A minibinder against a Limosilactobacillus saccharopine dehydrogenase related protein

The target is a saccharopine dehydrogenase related protein from Limosilactobacillus, or possibly one domain of it.

Target sequence: MEGPFAIVNQHQDQLTAALKARMAPAPVAVYPQFAHELPDHAVLCWLAPLQAPVDELVMGLVQLVDAGKAPTKIVMLAAAGICDDVDQAGLKQLYGDDYTDLVFAHQYAVKMVDELEIPYTVIRVPQITAQEGAAVLTAENQPLASLTVSQDQMVTTLTTAMTTDQLINQSVGLSNEVN

Starting design, 94 residues: MRFDFDRYDYDRFDFDEFDDYVDYFIDRGYLRDPRRFRRRYRRIRDFFRELRREYGGDSENRRSLARLFVRVFLDLLREYFRDERRFRRFVRYR

Modelled complex:
Amino acid sequence: MEGPFAIVNQHQDQLTAALKARMAPAPVAVYPQFAHELPDHAVLCWLAPLQAPVDELVMGLVQLVDAGKAPTKIVMLAAAGICDDVDQAGLKQLYGDDYTDLVFAHQYAVKMVDELEIPYTVIRVPQITAQEGAAVLTAENQPLASLTVSQDQMVTTLTTAMTTDQLINQSVGLSNEVN
Amino acid sequence: MRFDFDRYDYDRFDFDEFDDYVDYFIDRGYLRDPRRFRRRYRRIRDFFRELRREYGGDSENRRSLARLFVRVFLDLLREYFRDERRFRRFVRYR
Repeated sequence: MEGPFAIVNQHQDQLTAALKARMAPAPVAVYPQFAHELPDHAVLCWLAPLQAPVDELVMGLVQLVDAGKAPTKIVMLAAAGICDDVDQAGLKQLYGDDYTDLVFAHQYAVKMVDELEIPYTVIRVPQITAQEGAAVLTAENQPLASLTVSQDQMVTTLTTAMTTDQLINQSVGLSNEVN
Repeated sequence: MRFDFDRYDYDRFDFDEFDDYVDYFIDRGYLRDPRRFRRRYRRIRDFFRELRREYGGDSENRRSLARLFVRVFLDLLREYFRDERRFRRFVRYR
């Protein structure tokens, strides 16, 4: 895919910087929110912390599309657990006892992205670590390999989703291999 | 008519109550673009009905889904309300 490339960075500064560096020399514009300044027909990556109020934040994207500023592709970072890929013990480990609010908010946000009828990729991740390691992609309704994911593998997968036609209209889990 | 989000009893949540709110606001002309609002509302409601059917056997899930639905509904309503001051009179503490 050829740009323009844009990142909506909602408090994922480290990941945003790493992704922008990986995509060089292709220019990547970074925005703190969904806004009219976004280029038309962008390949748009939405990065937020898993604990963010994504049910509220996704409304900015919906409003952009309604106003005629539709991206050509949406790449969204989302929480592991929204596709029956993490059991109850894992959800409590990742998100605490109140994990249901987070999981349902992400399910809603992903549903809203899907309903835009724009090509998209959802990358579902568990706990992000700086520890290096190989990661594996898993389908919907398949258990994650583990409850951690290396930041480097996230950047690789996000770059692939933004720059190629791979992973179109898919929700994939990304987690570190065990052993 | 007023909706007190801080005092809402999520154990008594009922989608029909919100259907009635939608009809009321549309009939009174409070909303811009009421056809689009109703279409978006119905899609949201149907999605939450499906989630409640799938996960609603657990009371904690039912309360969580109701909280999220109400929050999503109020955000949608605010987006379409013609008059922000009138919206604030409907939604206490918003």

All structures and effects on binding described here are computed, not measured.

The starting design lays its second and third helices against a largely helical face of the target. Binder Y55, N61, S64, L65 and L68 surround target F104, while binder F47, F48 and V72 meet target Y108. Binder R67 and R71 form salt bridges with target D101 and D55, respectively, and binder S64 hydrogen-bonds to target T100 and D101. Like charges approach in two places: binder E54 lies near target D84, and binder D75 near target E56. Each variant is made from, and compared with, the best design so far, called the template.

1. The V72A variant is predicted to bind the target far worse. In helix 3, alanine still touches target Y108, but it lacks two of valine's methyl groups and probably fills the space beside the ring less well. Binder S64 also loses hydrogen bonds, and a few new contacts elsewhere do not compensate. The template keeps valine.

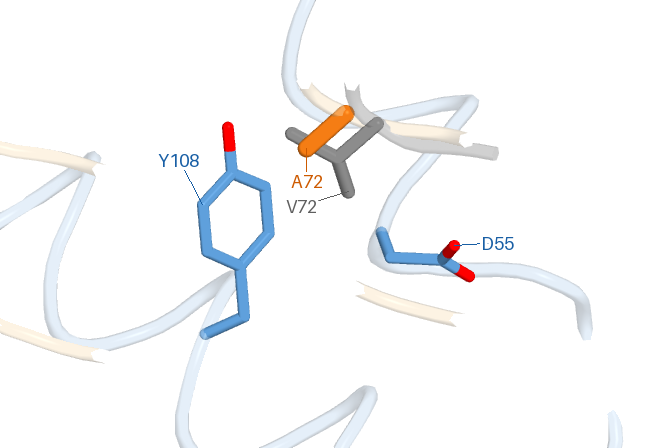
V72A beside target D55 and Y108, with the old side chain gray, the new one orange and target residues blue. These views use one predicted model apiece and draw its polar contacts as dashes; the text follows the consensus of the predictions, so the two can differ.

2. Predicted binding under L65F is severely impaired. Leucine in helix 3 rests against target F104, whereas the variant has no reliable bound arrangement. A rigid, larger ring may be hard to accommodate in this already crowded cluster. Leucine stays.

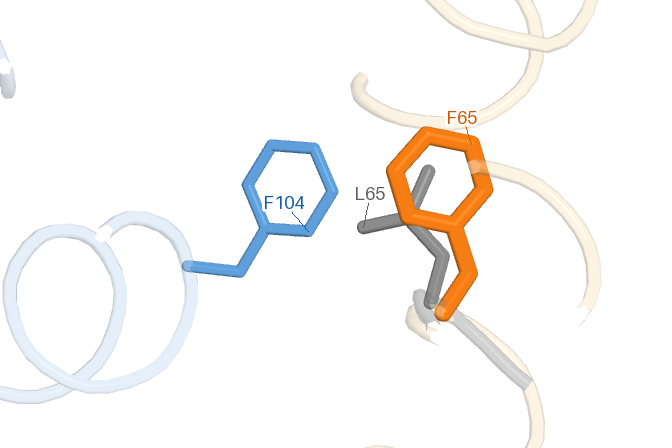
L65F and target F104.

3. The I44L variant is predicted to bind less avidly than the template. Isoleucine in helix 2 only grazes target Y108, and leucine makes fuller contact. However, binder L68 loses touch with target A105, and binder S64 loses hydrogen bonds. The differently branched side chain may gain locally at the cost of the wider fit, and it is not retained.

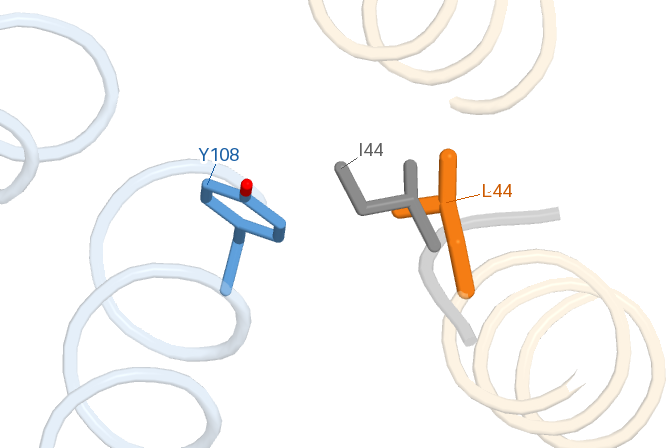
I44L near target Y108.

4. The S64R variant is expected to lose much of its affinity. Serine in helix 3 lies against target F104 while hydrogen-bonding to target T100 and D101. With arginine, the binder cannot be placed with confidence. Although a positive charge might seem to suit the nearby aspartate, the site probably has room only for a short side chain. Serine remains.

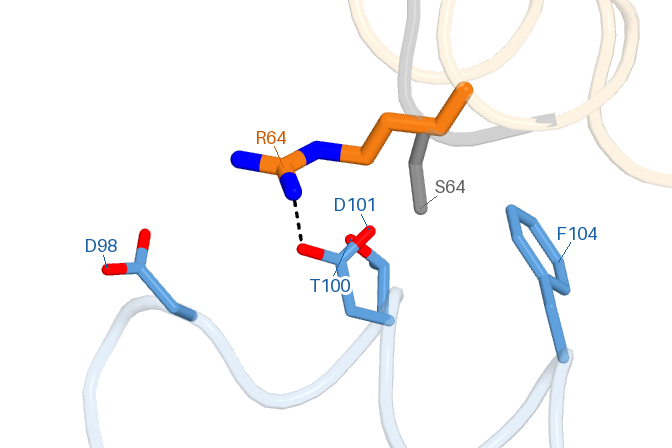
S64R among target D98, T100, D101 and F104.

5. For L68I, the predicted verdict is neutral. Leucine in helix 3 contacts target D55, F104 and A105; isoleucine keeps D55 and A105 but exchanges F104 for D101. The site appears to tolerate a different shape of the same size and hydrophobic character. With nothing gained, the template keeps leucine.

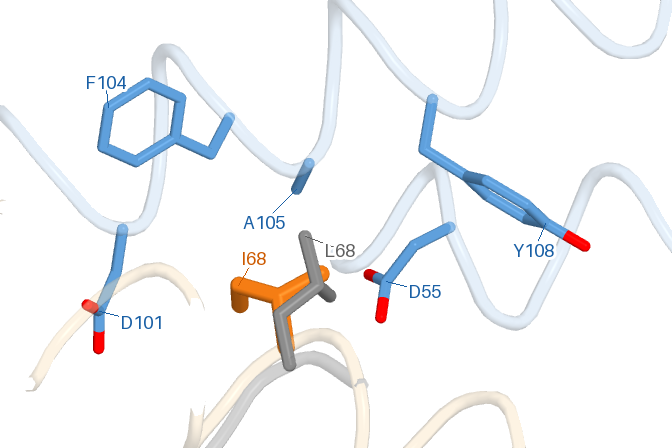
L68I with target D55, D101, F104, A105 and Y108.

6. Introduced into the template, F47R+N61H+D75Y produces a large predicted loss in binding. Originally, binder F47 lies against target Q107, Y108 and K111, N61 touches target F104, and D75 sits near target E56. No dependable complex emerges for the variant. Arginine beside a target lysine is a plausible liability, as is added bulk at the other two positions, but the effects cannot be separated. None is kept.

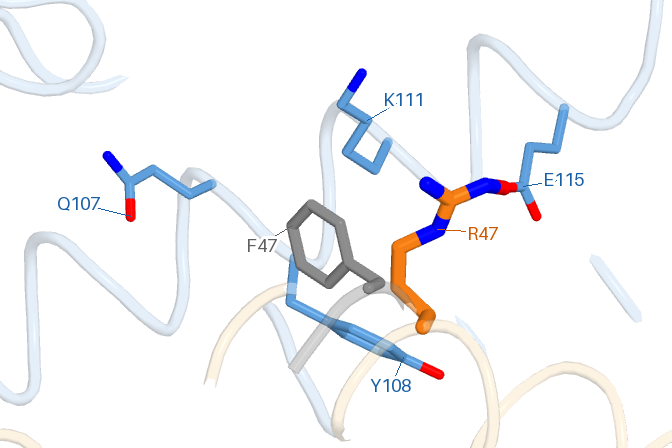
F47R with target Q107, Y108, K111 and E115.

7. The F47I variant is predicted to bind the target better. The smaller side chain in helix 2 keeps target Y108 and K111 and trades Q107 for M112. Around it, binder L51 takes up target Q107, R43 reaches target M112, and E50 forms a salt bridge with target K111. Removing the ring seems to let the helix settle more favorably. Binder Y55 loses a hydrogen bond to target D84, and S64 loses the same bonds as in variants 1 and 3, so their loss alone cannot explain those results. F47I enters the template.

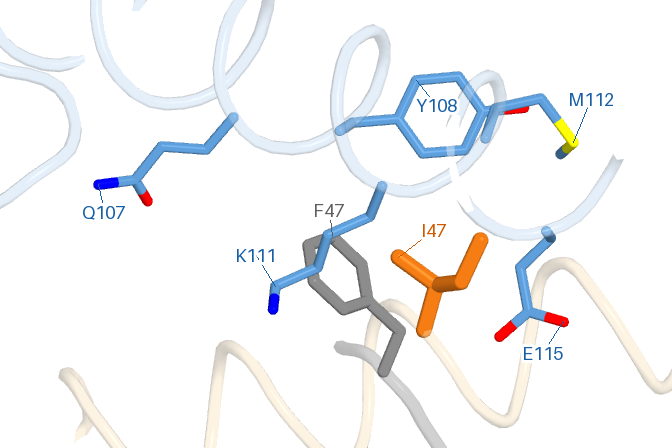
F47I with target Q107, Y108, K111, M112 and E115.

8. Modelled binding under E60N is preserved. Glutamate in helix 3 only brushes target T100, and asparagine makes no lasting contact with the target. The charge at this peripheral position appears to matter little. The template is unchanged.

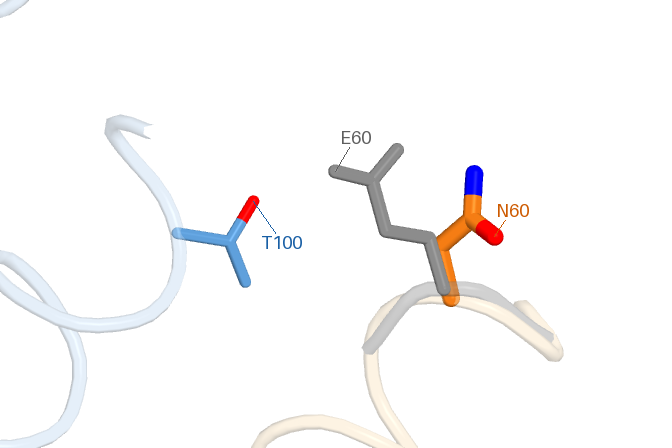
E60N near target T100.

9. The E60D variant is expected to bind about as well as the template. Aspartate keeps the charge but is shorter, and it too gives up the marginal contact with target T100. Both substitutions suggest that this contact contributes little. Glutamate stays.

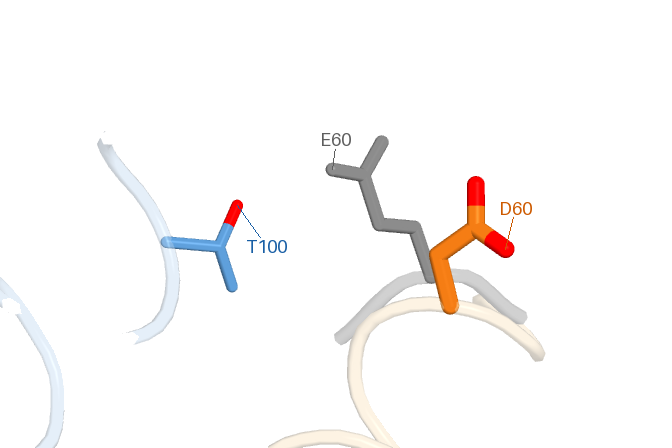
E60D near target T100.

10. The R43Q variant is expected to gain affinity. Arginine in helix 2 lies against target M112, whereas glutamine only skims M112 and E115. New contacts form earlier in the helix: binder R36 meets target D66, and binder R40 touches target V62 and makes a salt bridge with D66. Binder D75 and L76 meanwhile lose contact with target M59. The shorter, neutral residue may help indirectly, by letting the neighboring arginines engage. R43Q is carried forward.

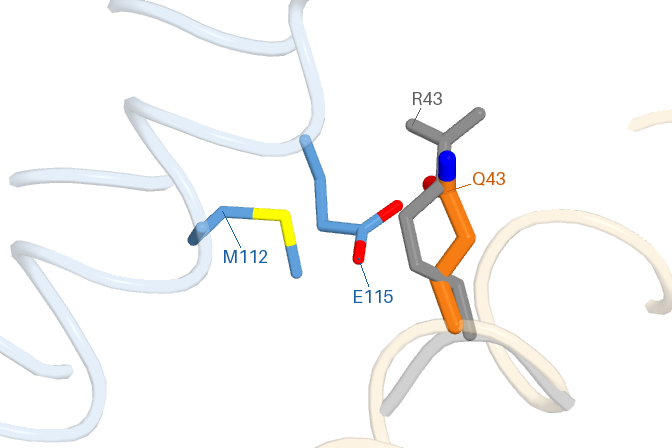
R43Q with target M112 and E115.

11. For R36K+Q43Y+L68F, the predicted verdict is a large loss. The changes affect binder R36 at target D66, Q43 beside target M112 and E115, and L68 against target D55, F104 and A105. The variant finds no convincing placement. Two new aromatic rings could crowd the interface, and lysine offers fewer hydrogen bonds than arginine, but no single cause is established. The template stands.

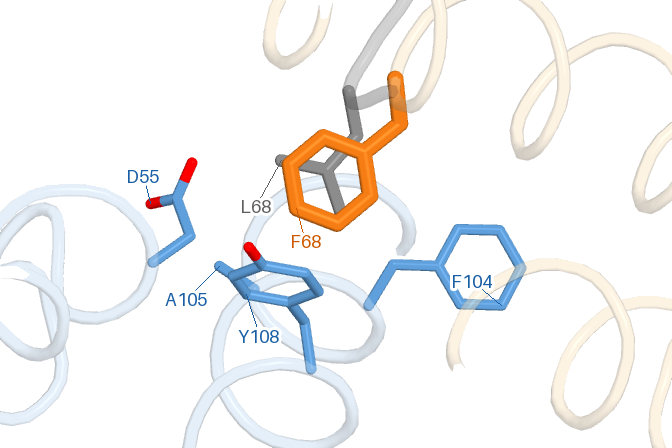
L68F with target D55, F104, A105 and Y108.

12. Introduced into the template, L31I produces no net change in predicted binding. Neither residue at this loop position contacts the target consistently. Binder D75 no longer sits close to target E56, but this brings no evident benefit. Leucine is retained.

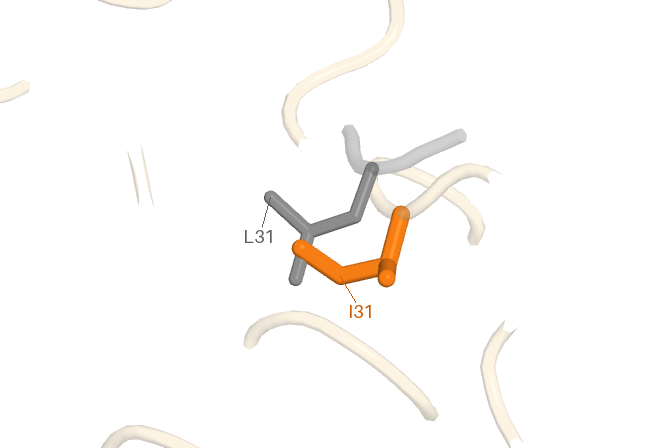
L31I, with no target residue close enough to be drawn.

13. The R36Q+E50V+Y55M variant is predicted to bind far worse. In the template, binder R36 meets target D66, E50 pairs with target K111, and Y55 lies against target F104 and Q107, hydrogen-bonding to the latter. The variant lacks both charges and the phenolic ring, and its position on the target is uncertain. Lost polar complementarity is a reasonable explanation, though the share of each change is unknown. All three are discarded.

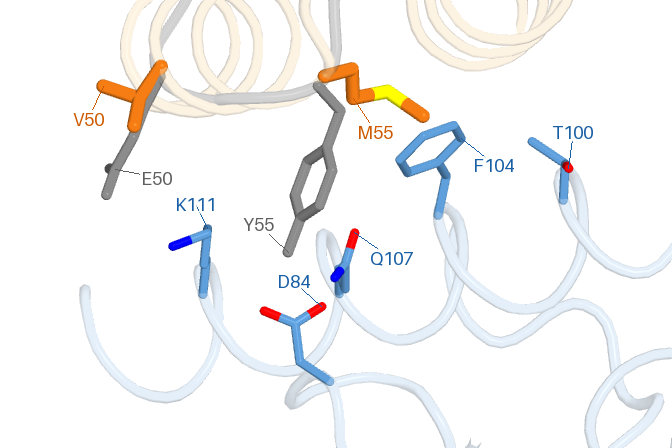
Y55M and E50V laid onto the template's pose, with target residues including F104, Q107 and K111.

14. Predicted binding under D75V is severely impaired. Valine removes a negative charge in helix 3 close to target E56, which might be expected to relieve repulsion. Yet no reliable complex results, and the contacts do not explain why. The template keeps aspartate.

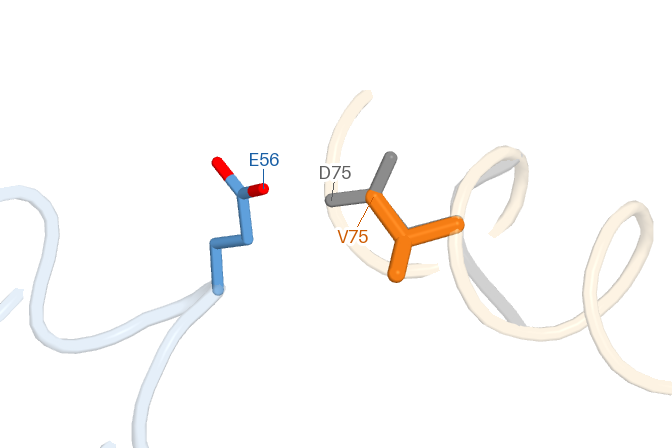
D75V laid onto the template's pose, near target E56.

15. The I47W+Y55L+N61L variant is predicted to bind far less avidly than the template. Binder I47 normally fits against target Y108, K111 and M112, while Y55 and N61 flank target F104. The variant has no well-defined binding mode. Tryptophan may be too large where isoleucine improved on phenylalanine, and leucine cannot replace tyrosine's hydrogen bond to target Q107, but neither idea is tested alone. The changes are dropped.

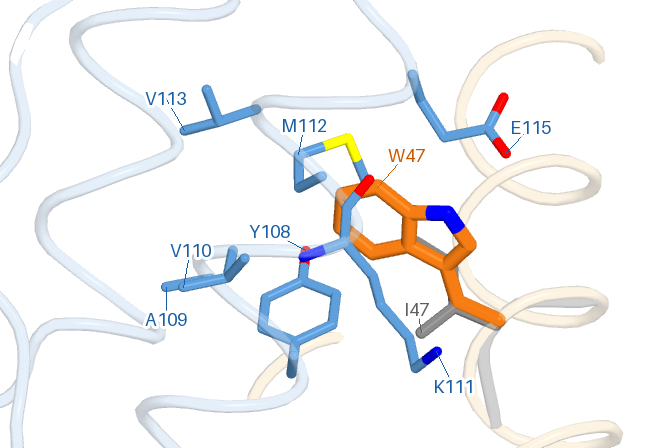
I47W laid onto the template's pose, with target residues including Y108, K111, M112 and E115.

16. The D75V+E79D+R86D variant is expected to gain affinity. Valine now rests against target E56 and M59, replacing the like-charge encounter. Shortening binder E79 sacrifices a hydrogen bond to target Q63 and leaves only slight contact, while position 86, in helix 4, has no stable contact before or after. Binder R71 gains a salt bridge with target E56, and binder I44 reaches target M59. Since D75V alone fares badly, the gain evidently depends on one or both accompanying changes, in a way the contacts do not reveal. All three are adopted.

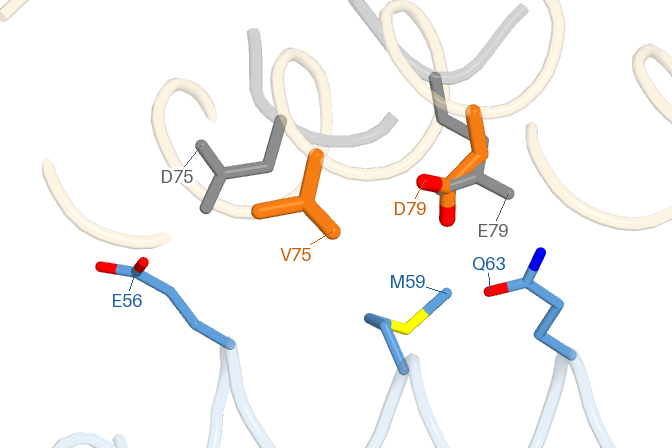
D75V and E79D with target E56, M59 and Q63.

The best design overall carries R43Q+F47I+D75V+E79D+R86D. It is predicted to bind far better than the starting design, and its interface is modelled with confidence.

Final design: MRFDFDRYDYDRFDFDEFDDYVDYFIDRGYLRDPRRFRRRYRQIRDIFRELRREYGGDSENRRSLARLFVRVFLVLLRDYFRDERDFRRFVRYR

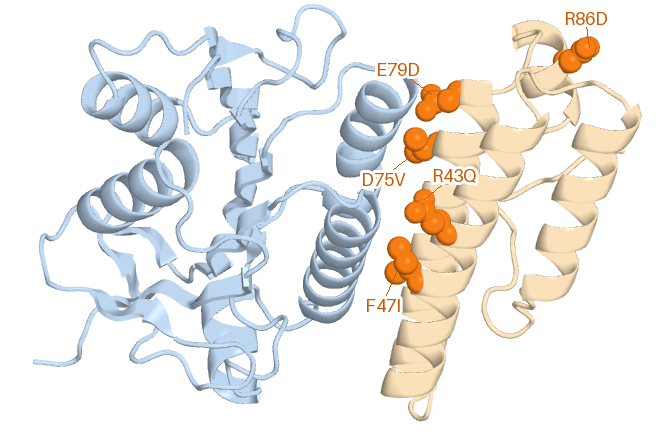
The final complex, with the target pale blue, the binder pale orange and side chains that differ from the start as orange spheres.

The predictions favor a closely fitted, mostly hydrophobic center over target F104, Y108, M59 and M112. On the binder, this means isoleucine at 44 and 47, leucine at 65, leucine or isoleucine at 68, and valine at 72, supported by F48 and L51. Beside target F104, a small polar residue suits binder position 64, accompanied by N61 and by Y55, which also hydrogen-bonds to target Q107.

Around this center, the favored design matches charges: binder R36 and R40 meet target D66, R67 meets target D101, R71 meets target D55 and E56, and E50 meets target K111. Glutamine is preferred to arginine at binder position 43, whereas positions 31 and 60 tolerate the modest changes tried. Valine at 75 is favored only in combination with E79D+R86D.

The predictions argue against added bulk at binder positions 64 and 65, alanine at 72 and leucine at 44. Less conclusively, they also disfavor large rings at 47 and 68 and the removal of several polar contacts at once.